Single mutations in a nanobody modelled against an I42 family protease inhibitor

The starting design was a 119-residue nanobody that sat across the β-strands and adjoining loops of its target, a protease inhibitor I42 family protein from Pseudomonadota. CDR2 and CDR3 made most of the contacts, with additions from CDR1 and the framework.

Target sequence: MLIVSVGVPFDVPLNSTPTTGYLWELPSSPVGVELLGSDFKQGPAAAMGDGGTQVFHLRANTSGSYKLNFQLKRRWESTPIETMEVEVKTRN

Starting nanobody: EVQLVESGGGLVQPGGSLRLSCAASGFTFDEYSMSWVRQAPGKGLEWVATIFSSGSITDYVDSVKGRFTISRDNAKKSLYLQMNSLRAEDTAVYYCAKRKKIGGDFDSRGQGTLVTVSS

Backbone model:
Amino acid sequence: MLIVSVGVPFDVPLNSTPTTGYLWELPSSPVGVELLGSDFKQGPAAAMGDGGTQVFHLRANTSGSYKLNFQLKRRWESTPIETMEVEVKTRN
Amino acid sequence: EVQLVESGGGLVQPGGSLRLSCAASGFTFDEYSMSWVRQAPGKGLEWVATIFSSGSITDYVDSVKGRFTISRDNAKKSLYLQMNSLRAEDTAVYYCAKRKKIGGDFDSRGQGTLVTVSS
């Protein structure tokens, strides 16, 4: 669970292997949380399989507790092979 | 050892401009999102702006949108804040802050640089 401040952006890093075509997506953001964008960071050259980290950039615009449901899938497929829930709570 | 050294503060009239700089060392600068935070006299810290590690995505507190521009030069390990149309309420000590890789918290900041906006 991440503790964040309302109105202050935060980061969620997720590991992926984009050469397989599988990338994390956030198909919908909860009401009160804005997706600002994402970046990808390539892993070290010694990492086999061209793995890396997708970093999602978000902001909670209202106080509360939120669940971010990420899906690992190929862009052209509708069914994910894995899901991940990240809990976010605003500090009081 | 992480070091963040702010510079560029000073006394300026309302409507004026300043450019703040922050020199970073002791960490892999391009792996971290970076922020400017400020502390007005007798007040707590206020987040001002964030630039994410790639430099392509930025975010600002509403009170400075359209007036301030955050930027970074990863090759020079430097963070900048261009402040235009300055107002008296922008008077504060401005700190360069290194963000943790997950969440929105900071793990280091510099000594700060004072910006005074007064006629």

All structures and outcomes here were computed predictions, and none was measured in an experiment. Residues were numbered sequentially along each chain, without an antibody numbering scheme. Each variant introduced one nanobody mutation into the working design, the best obtained up to that point.

The first mutation, p.Asp105Gly, removed a CDR3 side chain that formed a salt bridge with target Arg91. Predicted affinity was far lower. The nanobody could no longer be placed reliably on the target, which suggested that the charge pair helped to anchor it.

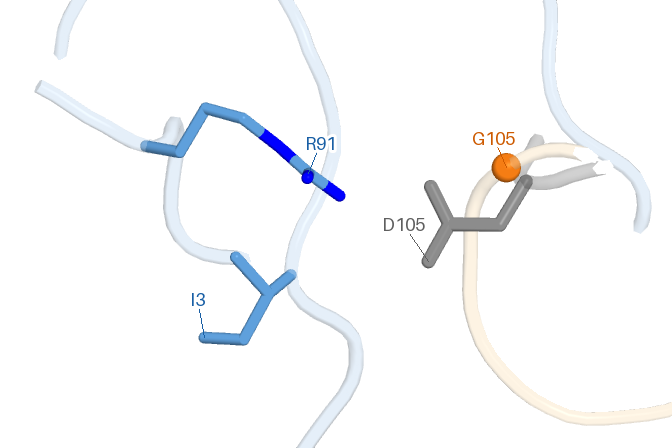
The p.Asp105Gly variant laid onto the earlier design's pose, with the old side chain in gray, the new residue in orange, and target Ile3 and Arg91 in blue. Dashes in these pictures mark polar contacts in a single prediction; the discussion ignores those that don't recur across predictions.

Also in CDR3, p.Arg99Ile replaced an arginine that hydrogen-bonded to the backbone of target Pro9 and paired with target Asp11. The modelled interaction became much weaker, and no dependable binding orientation emerged. An isoleucine side chain cannot donate hydrogen bonds, so these polar groups were probably left unsatisfied.

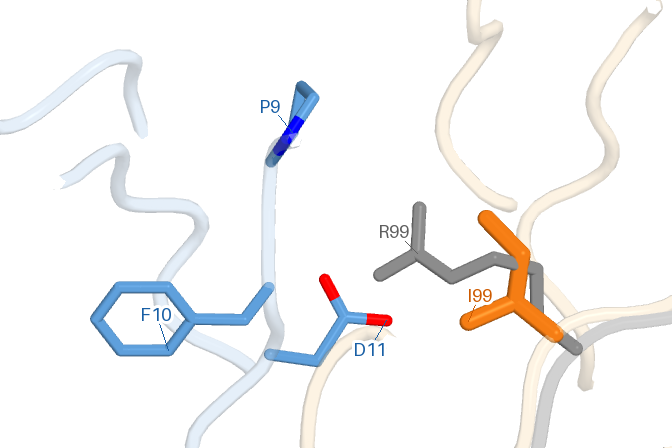
The p.Arg99Ile site with target Pro9, Phe10 and Asp11.

In CDR2, p.Ser54Tyr enlarged a serine that hydrogen-bonded to target Asp39. This variant came out behind in the prediction. The tyrosine lay against target Lys41, while nanobody Ser56 took up a hydrogen bond to Asp39, an arrangement that apparently did not make up for losing the small, well-placed serine.

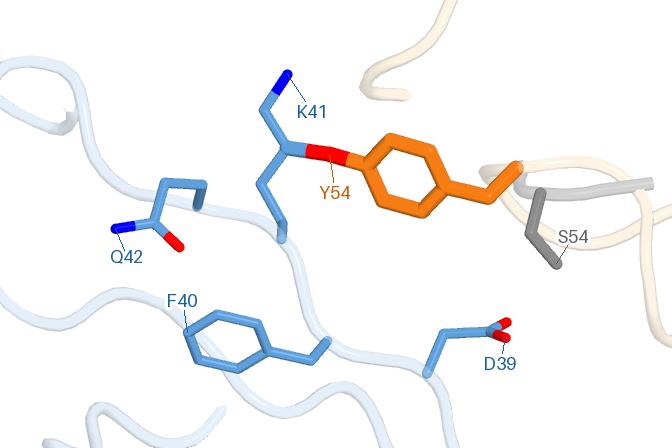
The p.Ser54Tyr site with target Asp39, Phe40, Lys41 and Gln42.

With p.Asp105Ile, a branched hydrocarbon replaced the acid paired with target Arg91. Predicted affinity fell steeply, and the geometry of the complex became uncertain. Nonpolar bulk seemed no more able than glycine to stand in for the charge.

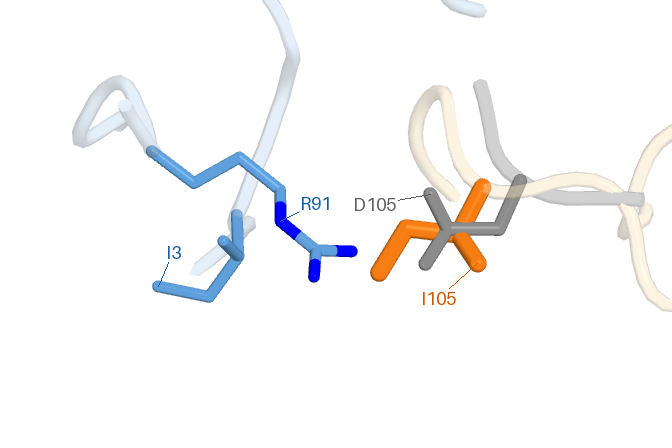
The p.Asp105Ile site with target Ile3 and Arg91.

The p.Asp105Glu mutation kept the negative charge facing target Arg91 but added a methylene group. The modelled interaction weakened, though less than with glycine or isoleucine. Glutamate still formed the salt bridge, so the shorter aspartate may have offered better geometry or less flexibility.

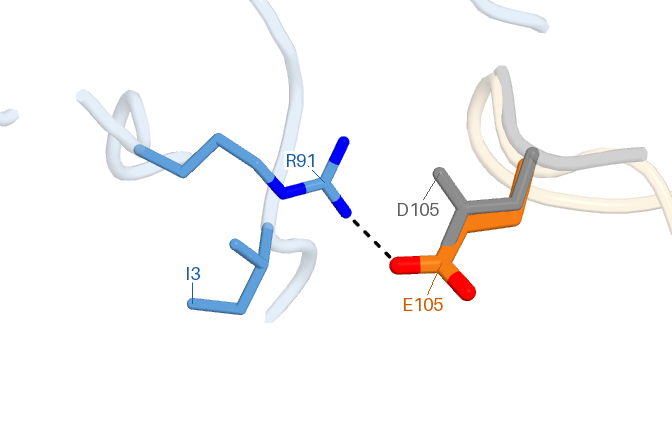
The p.Asp105Glu site with target Ile3 and Arg91.

Nanobody Asp59 rested against target Pro9 and Leu36 and formed a salt bridge with target Arg59. Neutralizing it through p.Asp59Gln left the variant far behind in the prediction, without a trustworthy placement. Loss of the charge pair was the likely cause, although glutamine's extra length could have contributed.

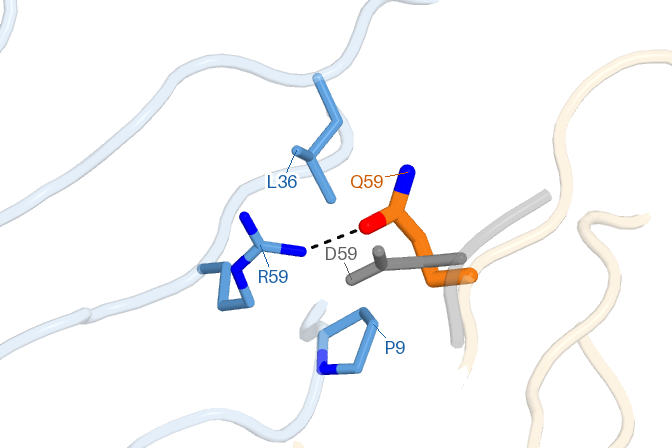
The p.Asp59Gln site with target Pro9, Leu36 and Arg59.

The p.Ser53Leu mutation altered a CDR2 serine that only grazed target Asp39 and Lys41. Predicted affinity was higher, and this variant became the working design. Leucine settled against both residues and reached target Val55, plausibly covering surface that serine had left exposed. An unfavorable approach of nanobody Lys65 to target Arg59, both positively charged, also disappeared.

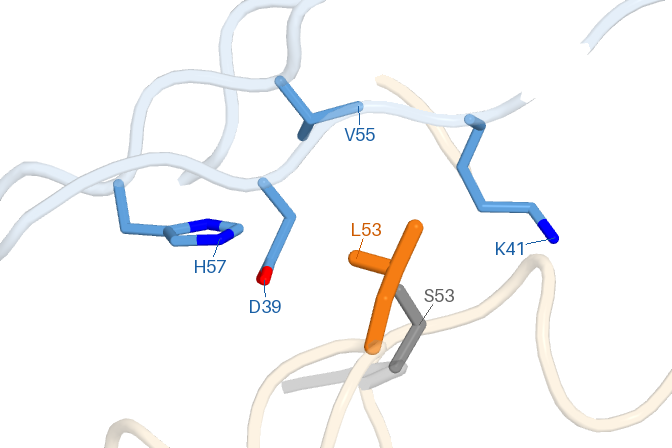
The p.Ser53Leu site with target Asp39, Lys41, Val55 and His57.

In CDR3, p.Gly104Leu added a side chain where glycine had only brushed target Pro9 and Phe10. The modelled interaction was much weaker, and the nanobody found no well-defined position. There may have been no room for leucine, or the loop may have needed a backbone shape accessible mainly to glycine.

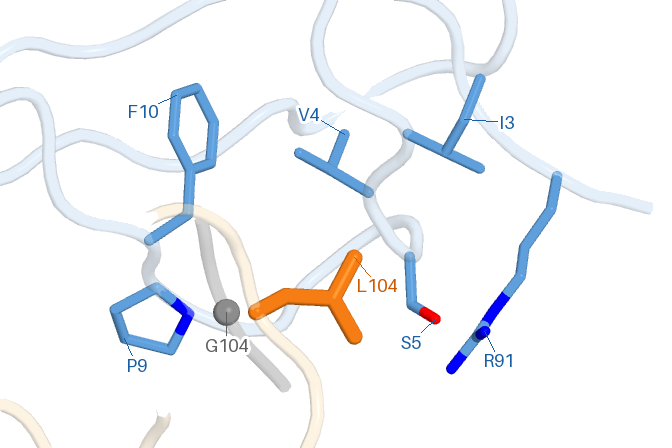
The p.Gly104Leu site with target Ile3, Val4, Ser5, Pro9, Phe10 and Arg91.

Nearby, p.Ile102Pro changed a residue that lay against target Leu2 and Pro13. Predicted affinity dropped sharply. Proline retained only the Pro13 contact, and the backbone-to-backbone hydrogen bond between nanobody Gly103 and target Asp11 was lost. The rigid ring probably bent the loop away from the target strand.

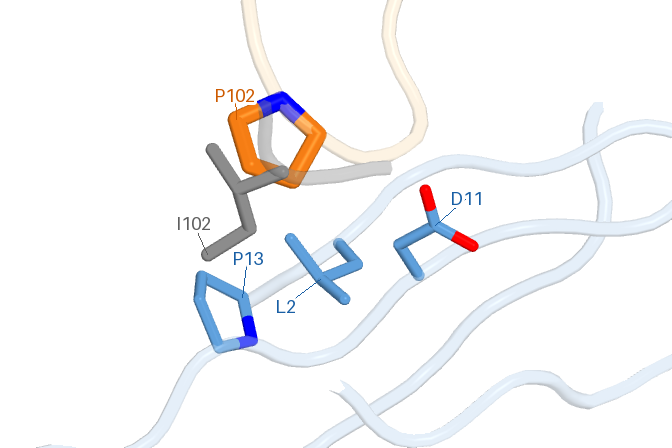
The p.Ile102Pro site with target Leu2, Asp11 and Pro13.

The p.Ile57Phe mutation put an aromatic ring in place of the CDR2 isoleucine covering target Gly37. It came out far behind in the prediction. Phenylalanine still covered Gly37, so the contacts did not explain the loss.

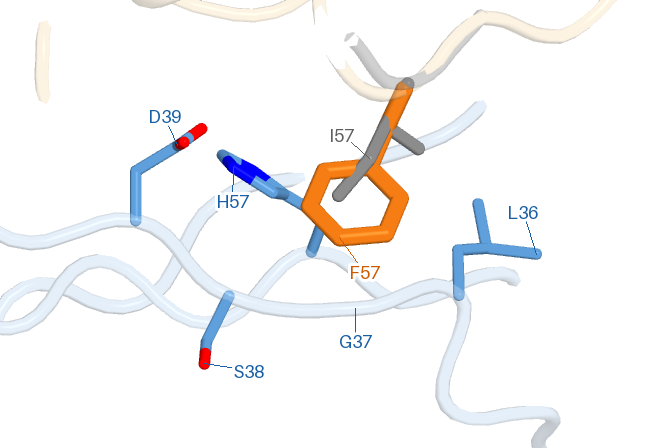
The p.Ile57Phe site with target Leu36, Gly37, Ser38, Asp39 and His57.

At the adjacent position, p.Ser56Arg replaced a serine at the very edge of contact with target Asp39. The modelled interaction grew stronger, and the mutation joined p.Ser53Leu in the working design. Arginine formed a salt bridge with Asp39 and a hydrogen bond to the backbone of target Ser38. Its reach and positive charge appeared to suit this acidic spot.

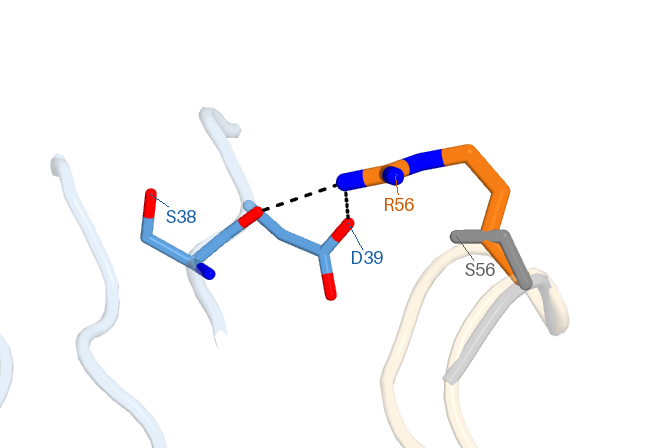
The p.Ser56Arg site with target Ser38 and Asp39.

In this working design, nanobody Arg99 still hydrogen-bonded to the backbone of target Pro9 but no longer formed its salt bridge. The p.Arg99Gln mutation left predicted affinity about the same and was not kept. Glutamine hydrogen-bonded to target Asp11 instead, and nanobody Glu31 came to rest against target Lys41. One polar contact seemed able to replace another here, even without a positive charge.

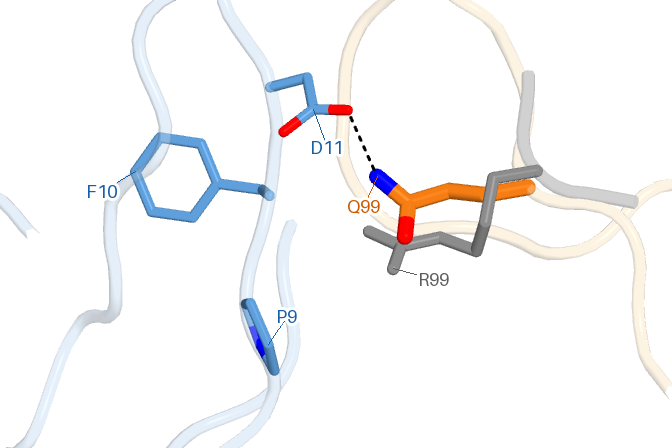
The p.Arg99Gln site with target Pro9, Phe10 and Asp11.

In CDR1, p.Ser33Ala removed a hydroxyl that hydrogen-bonded to target Asp11. Predicted affinity was lower. Alanine made only marginal contact with Asp11, which pointed to the missing hydrogen bond as the cause.

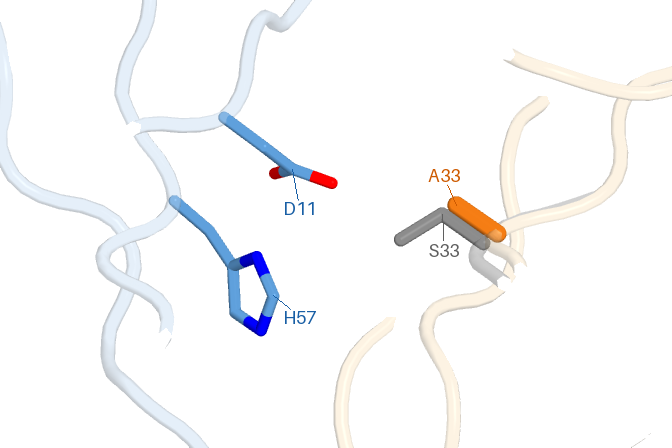
The p.Ser33Ala site with target Asp11 and His57.

The p.Ile102Thr mutation placed a smaller, more polar residue where isoleucine met target Leu2 and Pro13. The variant came out level in the prediction and was not carried forward. Threonine preserved both contacts and, unlike proline, the neighboring backbone hydrogen bond. Its similar β-branched shape was apparently sufficient.

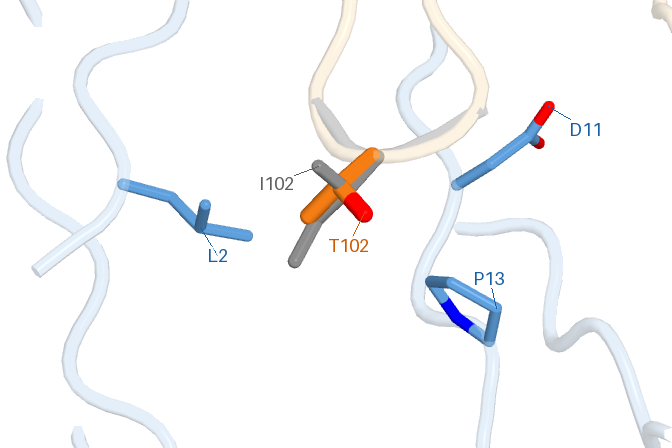
The p.Ile102Thr site with target Leu2, Asp11 and Pro13.

The p.Asp105Gly mutation was then repeated with Leu53 and Arg56 in place, again removing the partner of target Arg91. The modelled interaction weakened greatly. Glycine held no consistent contact with the target, and nanobody Arg56 lost its hydrogen bond to the backbone of target Ser38. The added CDR2 contacts evidently could not compensate for the missing salt bridge.

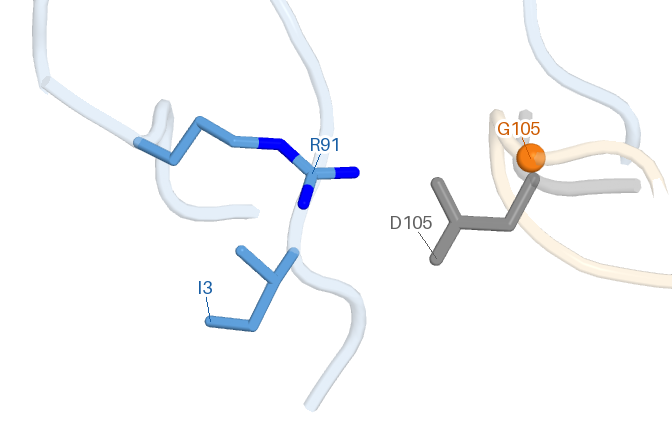
The p.Asp105Gly site with target Ile3 and Arg91.

The p.Asp30Glu mutation lengthened a CDR1 aspartate that by now formed a salt bridge with target Lys41. Predicted affinity was essentially unchanged, and aspartate was retained. Glutamate had no persistent partner, while nanobody Glu31 leaned against Lys41 and nanobody Lys101 brought a like charge near it. The original salt bridge may have contributed little, or its loss may have been offset.

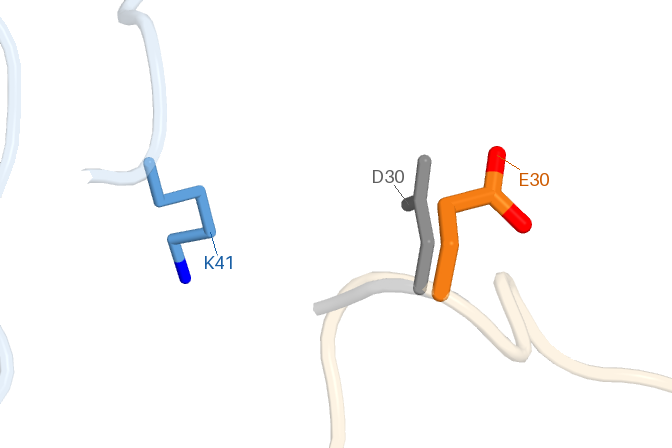
The p.Asp30Glu site with target Lys41.

In CDR2, p.Phe52Asn removed a ring lodged among target Pro9, Asp11, Leu36 and His57. The variant fell behind in the prediction. Asparagine touched target His57 and Asp39 and hydrogen-bonded to the latter. Nanobody Ile57 gained contact with target Leu36, but nanobody Arg56 lost both its salt bridge and its hydrogen bond. The small amide probably filled the site less well and may have competed with Arg56 for Asp39.

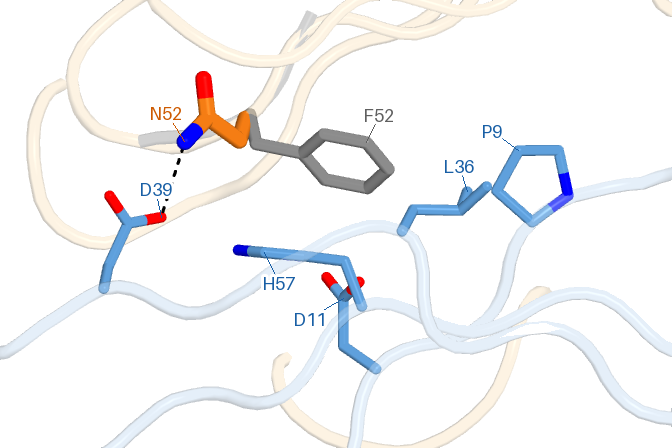
The p.Phe52Asn site with target Pro9, Asp11, Leu36, Asp39 and His57.

With p.Arg99Phe, an aromatic ring replaced the arginine bonded to the backbone of target Pro9. Predicted affinity was much lower. Phenylalanine scarcely reached target Val8 and Pro9. Taken with the isoleucine and glutamine variants, this suggested that the position needed a side chain capable of hydrogen bonding.

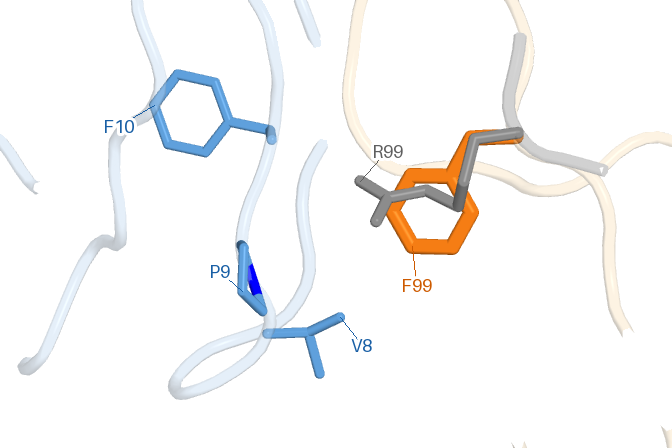
The p.Arg99Phe site with target Val8, Pro9 and Phe10.

The best design overall carried p.Ser53Leu and p.Ser56Arg. It came out far ahead of the starting nanobody in the prediction, and its interface was modelled with confidence.

Final nanobody: EVQLVESGGGLVQPGGSLRLSCAASGFTFDEYSMSWVRQAPGKGLEWVATIFLSGRITDYVDSVKGRFTISRDNAKKSLYLQMNSLRAEDTAVYYCAKRKKIGGDFDSRGQGTLVTVSS

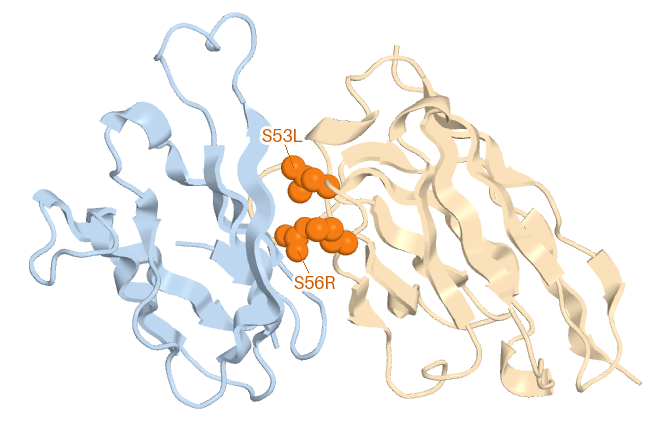
The whole final complex, with the target in pale blue, the nanobody in pale orange, and the side chains introduced by p.Ser53Leu and p.Ser56Arg as orange spheres.

Against this target, the predictions favored a binder with aspartates at positions 59 and 105, facing target Arg59 and Arg91 respectively. Near target Asp11 and the Pro9 backbone, they favored hydrogen bonding from Ser33, from arginine or glutamine at position 99, and from an undisturbed Gly103 backbone. Isoleucine or threonine at position 102 served about equally well against target Leu2 and Pro13. In CDR2, the preferred packing came from aromatic Phe52 and aliphatic Leu53 and Ile57, while a small hydroxyl at position 54 and a long, positive side chain at position 56 engaged target Asp39.

The predictions disfavored neutralizing nanobody Asp59 or Asp105, lengthening Asp105, removing the Ser33 hydroxyl, or trading the Phe52 ring for a small amide. They also went against hydrophobic residues at position 99, proline at 102, leucine at 104, and the aromatic rings tried at 54 and 57. The gains in predicted affinity came from extending two lightly engaged CDR2 serines toward the surface around target Asp39 while keeping the acidic anchors in place.